Student: The target is TolA, a cell envelope integrity inner membrane protein from Cedecea neteri: MTRFGLRTLILSGCLSVAGCQHRTVTTPPPDAPIHFGDKYTGDNPNEYAGLLSRAIEQNFFDIDQWRGKTCTLRLNMEEKTVKYEHGNLELCRAAMGDVSGAVLPAPSEAVRKVFVHVALEFKP

The starting nanobody, numbered sequentially, is: EVQLVESGGGLVQAGESLRLSCAASGSTISNRVVGWYRQPPGKQREGVAAIYGFGDTFYAESVKGRFAISKANAKNTVYLQMNSLRPEDTAVYYCKVALLYDPYWGQGTQVTVSS

Modelled complex:
Amino acid sequence: MTRFGLRTLILSGCLSVAGCQHRTVTTPPPDAPIHFGDKYTGDNPNEYAGLLSRAIEQNFFDIDQWRGKTCTLRLNMEEKTVKYEHGNLELCRAAMGDVSGAVLPAPSEAVRKVFVHVALEFKP
Amino acid sequence: EVQLVESGGGLVQAGESLRLSCAASGSTISNRVVGWYRQPPGKQREGVAAIYGFGDTFYAESVKGRFAISKANAKNTVYLQMNSLRPEDTAVYYCKVALLYDPYWGQGTQVTVSS
């Protein structure tokens, strides 16, 4: 049950945009807050991305109905929000809950300069 | 250090209900994702229900409409209300919470549903 695929993509200098939504398999999930816990104290953006991915992966509610589906979410590290970008709507609804409910490592100042917008790709 | 203790399991007949509890100690779980998993006899552990940060819930298809997950923040406890139980719901039920990089699991509570 650990064949979970998660990728973190750094989107330097991007601004977030909101999409149109409706419910169930045809409705994108609404925006949700993210929560920071213990601070990452290093200055390596790739190392931070790995820790972020691990924290999210540990929370993921992994069930067989996700196999073959994908989801991309966008984190805004300044606004502390996670938003739907594209992908299977049911998986993305679960992924939004995973990210919003996780205790994420807080970025250091050095990492924060690079990590304004972060794309999360779920490929269970 | 987080510890999770499941309780509320037992033997019931098909169509009856049970409520499982997952009591946490060593850390608050009010803002965390807490998931219920189950391991049926001779099978791999599978996800059942999760309660997310601001009260959002998600369920495996096999339990939608029958099971309800909730939490009581004052008691640092998560519940799984299991209604209309079926023999295939027979399993050891575990709760799980992740802290930063590490998952924590309870010891499990047995649920047996007889026909």

Tutor: Every gain, loss or tie here, like every structure, is computed rather than measured.

Student: True or false: V33L/Y101S strengthens binding to the target.

Tutor: False; predicted binding gets far weaker. In the starting design, our template, CDR1's Val33 rests against target Asn59 and Gly101. CDR3's Tyr101 lies across target Leu51, Arg54, Ala55 and Pro105, with a backbone hydrogen bond to Arg54. The variant has no reliable pose. Serine probably covers too little of that patch, but either swap could be responsible.

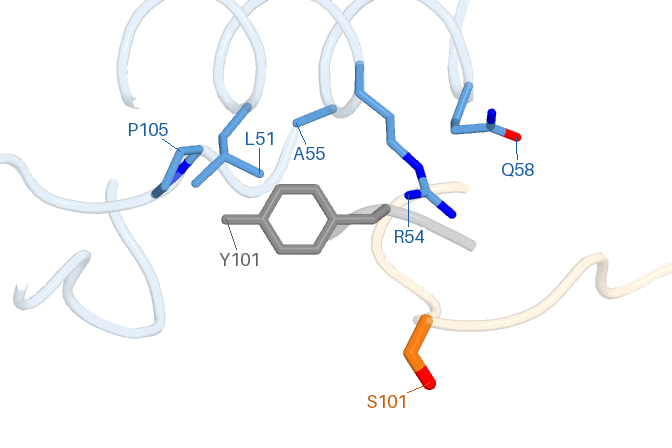
Y101S overlaid on the template pose, with the old side chain gray, the new one orange, and target residues including Leu51, Arg54 and Ala55 blue. Here and below, any dashes link polar atoms that lie close in one sampled model; a bond that most other predictions lack is treated as absent in the text.

Student: Does F58Y/L100I give the target a stronger partner than the template?

Tutor: No, a much weaker one is predicted. CDR2's Phe58 meets the target's aromatic Phe61 and Trp66, while CDR3's Leu100 touches target Val103 and Pro105. One swap adds a hydroxyl and the other moves a branch point. Both alter hydrophobic contacts, and together they leave the nanobody's placement uncertain.

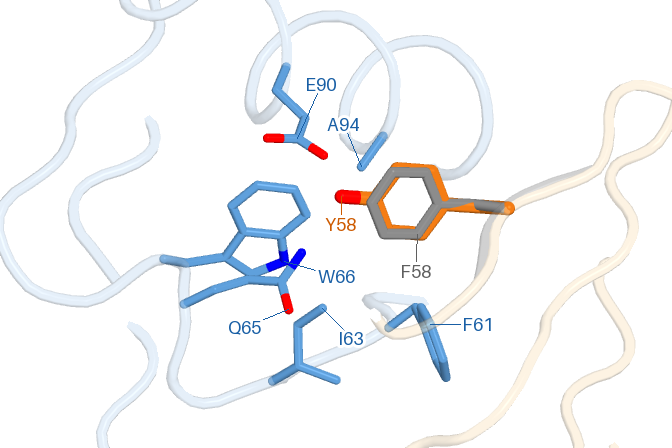
F58Y overlaid on the template pose, near target Phe61 and Trp66.

Student: True or false: Y101R changes binding very little.

Tutor: False; modelled binding deteriorates sharply, and no dependable pose emerges. Replacing the binder's Tyr101 with arginine would put a positive charge beside target Arg54 and the nonpolar Leu51 and Ala55, which is probably unfavorable.

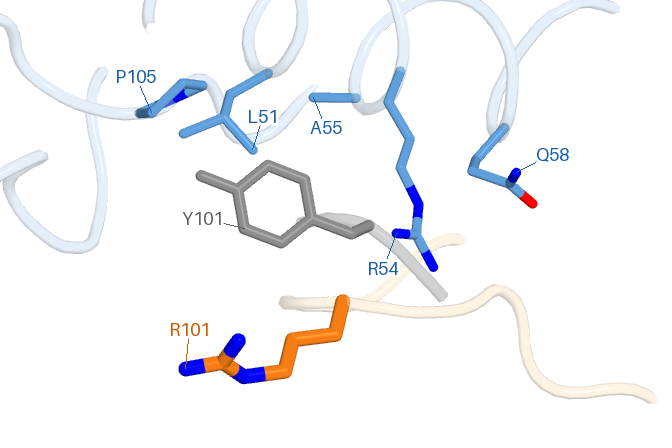
Y101R overlaid on the template pose, near target Leu51, Arg54 and Ala55.

Student: Does V33T/Y101F sacrifice binding strength?

Tutor: Yes, a great deal in the prediction. Binder position 33 becomes more polar beside target Asn59 and Gly101, while binder position 101 keeps its ring but loses its hydroxyl. With two swaps and no trustworthy pose, the cause stays open.

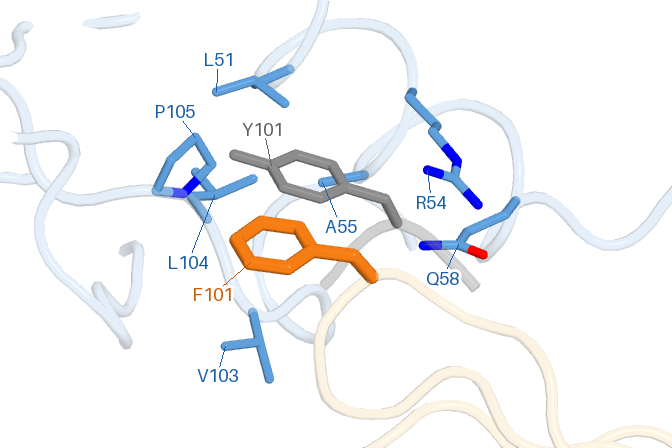
Y101F near target Leu51, Arg54, Ala55 and Pro105.

Student: For L100Y, which way does binding move?

Tutor: Upward: predicted binding improves, and this becomes the template. Where leucine touches target Val103 and Pro105, the binder's Tyr100 keeps Val103 and reaches target Asp38, hydrogen bonding to its backbone. A longer side chain with a polar tip seems to suit this spot, even though the binder's Arg32 loses contact with target Val103.

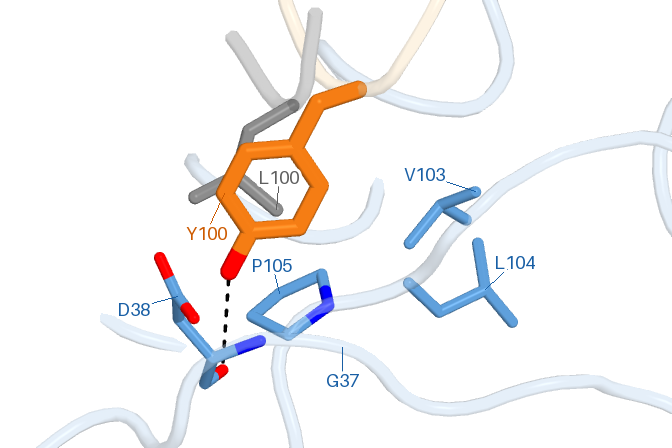
L100Y near target Asp38, Val103 and Pro105.

Student: True or false: P103L strengthens binding.

Tutor: False; it is expected to weaken. CDR3's Pro103 sits against target Gln58, which leucine only grazes. The binder's Tyr101 also loses its packing against target Leu51 and Arg54. New contacts, from Tyr101's backbone to target Gln58 and from binder Phe54 to target Ala32, apparently don't compensate. Proline may simply fit here better than the bulkier leucine.

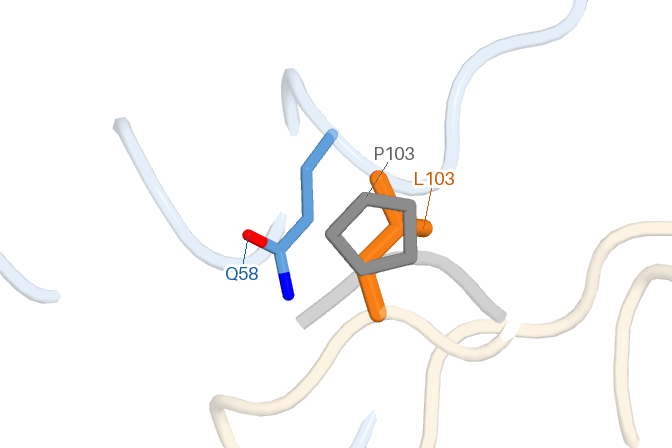
P103L beside target Gln58.

Student: Does A50F make a stronger partner?

Tutor: No, a far weaker one in the prediction, with no settled pose. CDR2's Ala50 already touches target Phe61 with just a methyl group, so there is probably no room for a ring.

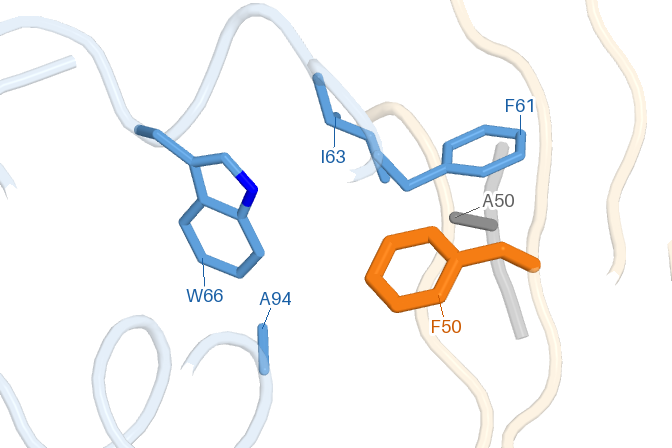
A50F near target Phe61, Ile63 and Trp66.

Student: True or false: compared with the template, F58Y/Y100L changes binding very little.

Tutor: False; computed binding deteriorates. The template's Phe58 contacts target Phe61, Trp66, Arg93 and Ala94, and tyrosine keeps only Phe61 and Ala94. The binder's restored Leu100 touches target Asp38, Val103, Leu104 and Pro105, but the hydrogen bond to Asp38 is gone. Both losses could contribute.

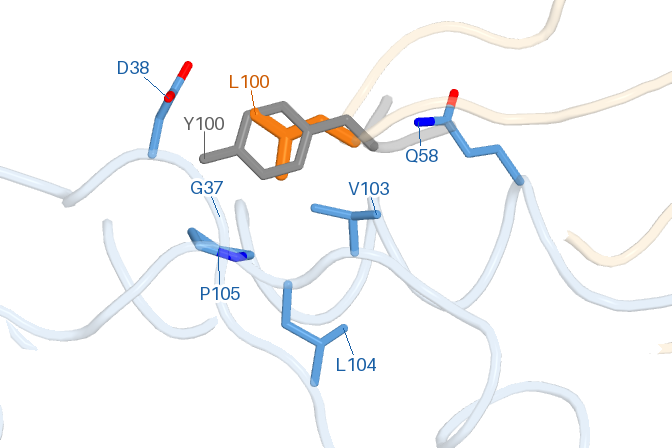
Y100L near target Asp38, Val103, Leu104 and Pro105.

Student: Does F54D/Y101H sacrifice strength?

Tutor: Yes, predicted strength falls steeply, and the variant cannot be placed reliably. CDR2's Phe54 has no consistent contact in this template, so contacts say little about aspartate there. The binder's Tyr101 covers target Leu51, Arg54 and Ala55, where histidine may be too polar, though this round doesn't isolate it.

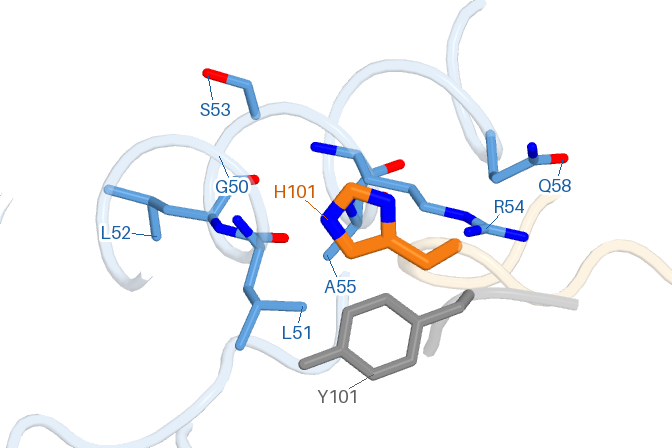
Y101H overlaid on the template pose, near target Leu51, Arg54 and Ala55.

Student: For Y101L, what is the direction of any change?

Tutor: Upward: modelled binding improves, so Leu101 joins Tyr100 in the template. Leucine covers the same target helix residues, Leu51, Arg54 and Ala55, and the backbone hydrogen bond to Arg54 reappears. The patch evidently needs no aromatic ring, and a compact hydrophobic side chain may settle onto it more easily.

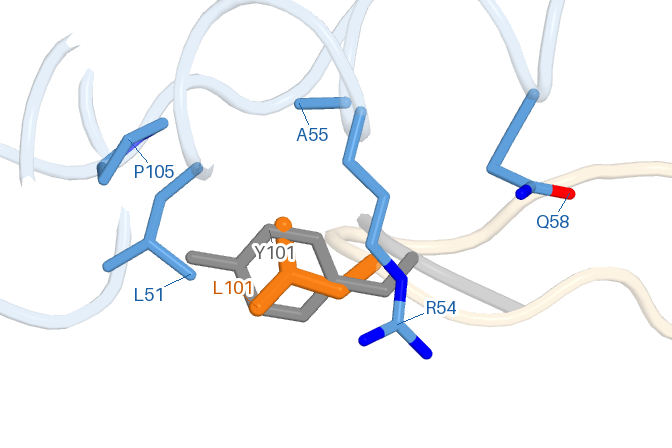
Y101L near target Leu51, Arg54 and Ala55.

Student: True or false: N31E/P103A strengthens binding.

Tutor: False; predicted binding is essentially unchanged, and the template stays. CDR1's position 31 only brushes target Gly101, whether as asparagine or glutamate. The binder's Ala103 gives up most of proline's contact with target Gln58, which suggests that this contact is not essential.

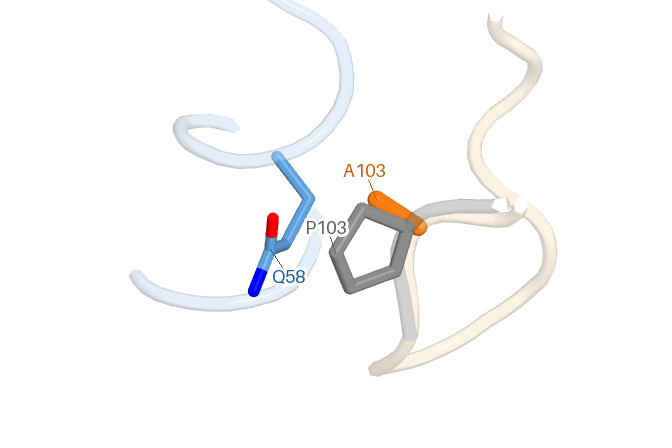
P103A beside target Gln58.

Student: Does N31E/G53A give the target a stronger partner?

Tutor: No, a weaker one is expected. The binder's Glu31 skims target His35 and Ser100 as well as Gly101, and binder Phe54 gains target Ala32. CDR2's position 53 makes no lasting contact before or after, so contacts don't explain the loss. Since N31E also appears in the neutral round, the loop may need glycine's flexibility, but that is an inference.

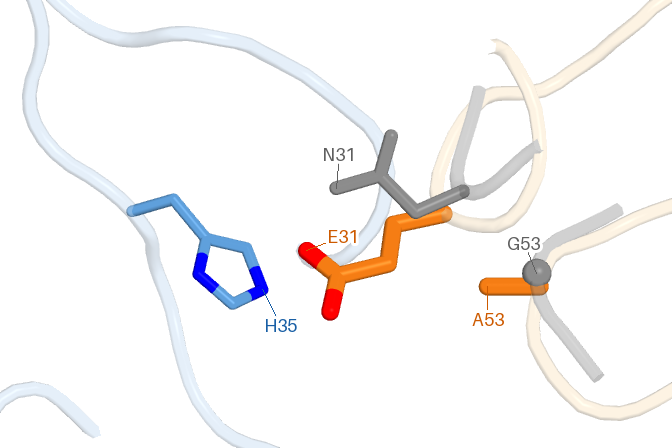
N31E/G53A with target His35.

Student: True or false: R32H changes binding very little.

Tutor: False; computed binding declines. In this template, CDR1's Arg32 hydrogen bonds to the backbone of target Gly101 and leans on target Val103. Histidine keeps the bond but loses Val103, perhaps because it lacks arginine's long, flexible stem.

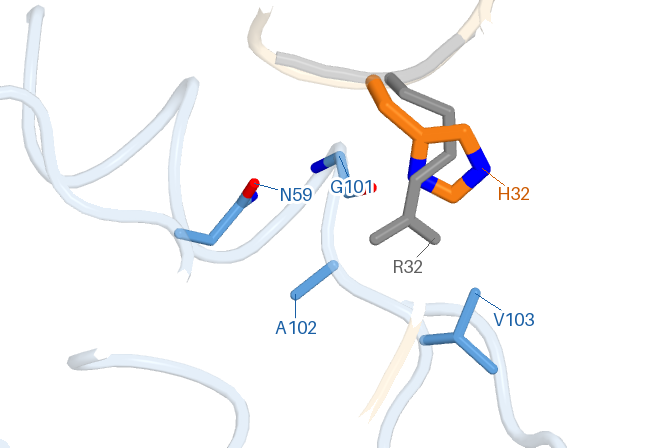
R32H near target Gly101 and Val103.

Student: Does R32F/Y52F sacrifice strength?

Tutor: Yes, the predicted loss is large. The binder's Phe32 keeps target Val103 but loses the hydrogen bond to Gly101. CDR2's position 52 touches target Ala94, Gly97 and Asp98 with either ring. The missing bond is a plausible cause, although neither swap is seen alone.

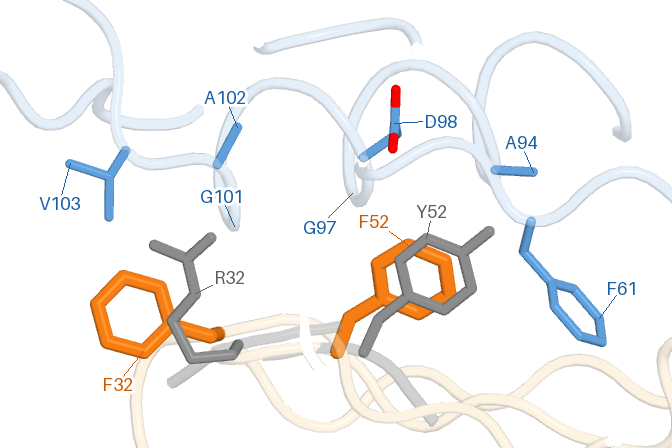
R32F/Y52F near target Ala94, Gly97, Asp98, Gly101 and Val103.

Student: For Y52A/L99V, which way does binding go?

Tutor: Upward: predicted binding improves, and both swaps enter the template. The binder's Tyr52 lies against target Ala94, Gly97 and Asp98, whereas alanine hardly reaches Gly97. CDR3's position 99 has no stable contact as leucine or valine. These contacts don't explain the gain. Removing bulk might let CDR2 sit better against the helix, but the credit cannot be assigned to one swap.

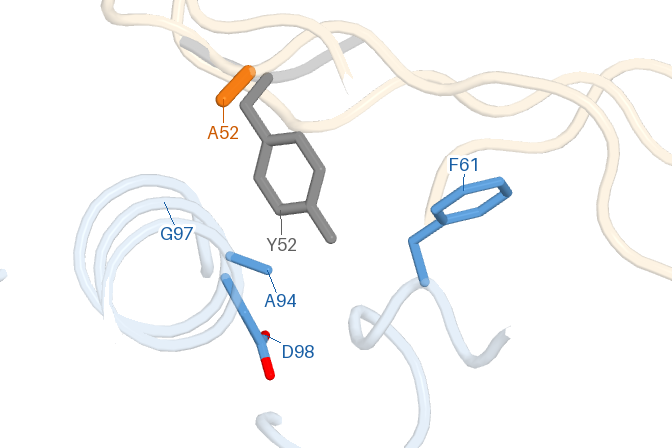
Y52A near target Ala94, Gly97 and Asp98.

Student: True or false: F58Y on its own strengthens binding.

Tutor: False; modelled binding gets far weaker. Of the four target residues around the binder's Phe58, tyrosine keeps Trp66 and Ala94 but loses Phe61 and Arg93. A new hydrogen bond from framework Lys64 to target Gln65 doesn't make up for it. The hydroxyl probably disturbs a snug, largely nonpolar fit, consistent with both earlier rounds containing this swap.

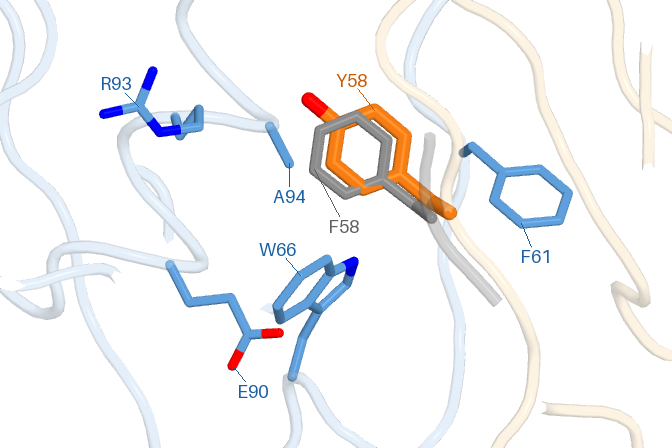
F58Y near target Phe61, Trp66, Arg93 and Ala94.

Student: Does D56E make a stronger partner than the template?

Tutor: No, a much weaker one is predicted. CDR2's Asp56 forms a salt bridge with target Arg93. Glutamate has the same charge but holds no regular contact; the pose shifts, and the binder's Tyr100 loses target Leu104. One extra methylene seems enough to spoil the geometry.

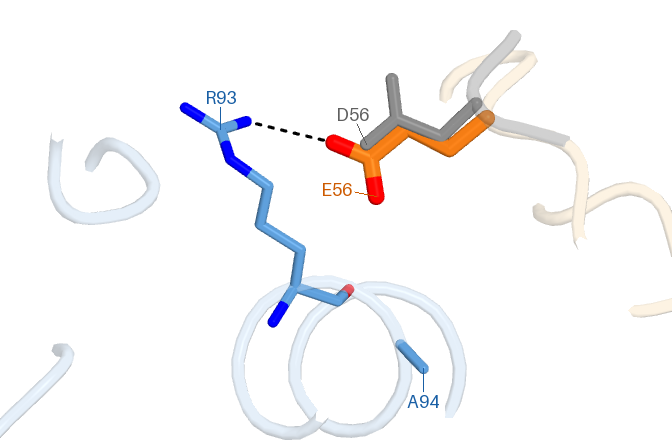
D56E near target Arg93 and Ala94.

Student: True or false: F58W/Y100K changes binding very little.

Tutor: False; computed binding deteriorates badly, leaving no credible pose. Tryptophan may be too large for the space by target Phe61 and Trp66. Lysine might seem a match for target Asp38, but it removes the ring that also covers target Val103, Leu104 and Pro105. Either swap could do the damage.

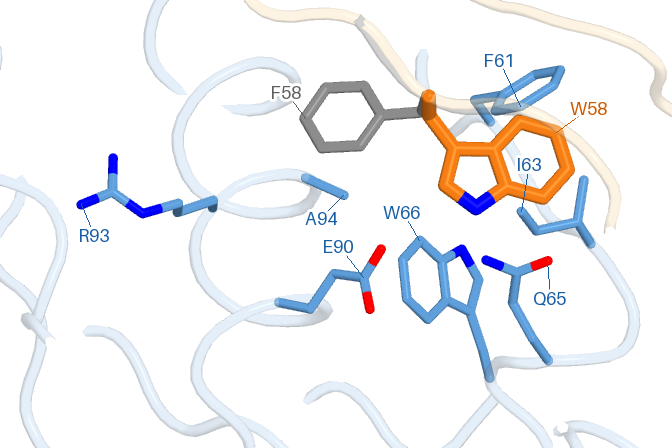
F58W overlaid on the template pose, near target Phe61, Trp66 and Arg93.

Student: Which design is best overall?

Tutor: The one carrying Y52A/L99V/L100Y/Y101L. It is predicted to bind far better than the start, with a confidently modelled interface: EVQLVESGGGLVQAGESLRLSCAASGSTISNRVVGWYRQPPGKQREGVAAIAGFGDTFYAESVKGRFAISKANAKNTVYLQMNSLRPEDTAVYYCKVAVYLDPYWGQGTQVTVSS

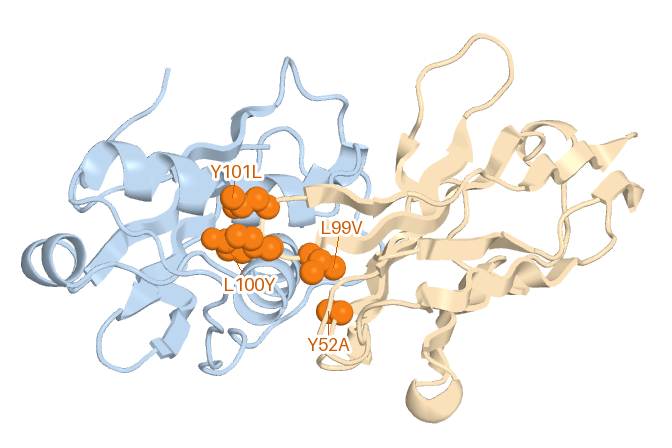
The final complex, with the target pale blue, the binder pale orange and the side chains changed from the start as orange spheres.

Student: What does this target want from a binder?

Tutor: In CDR3, the predictions favor tyrosine at 100, spanning target Asp38 and the Val103 to Pro105 loop, and leucine at 101, against target Leu51, Arg54 and Ala55. The binder's Lys96, Ala98 and Pro103 gather around target Gln58, with Lys96 hydrogen bonding to its backbone.

In CDR2, they favor phenylalanine at 58, among target Phe61, Trp66, Arg93 and Ala94, and aspartate at 56, paired with Arg93. The binder's small Ala50 joins framework Tyr37 against target Phe61, and binder Phe54 ends up on target Ala32, Met96, Gly97 and Ser100. The binder's Ala52 and Val99 are supported only as a pair. In CDR1, arginine is favored at 32, though it is not among the final design's main contacts.

The predictions argue against a bulky ring at binder position 50, arginine at 101 and leucine at 103. They also warn against swaps that merely look conservative, since an added hydroxyl at 58 or an added methylene at 56 each carries a large predicted cost.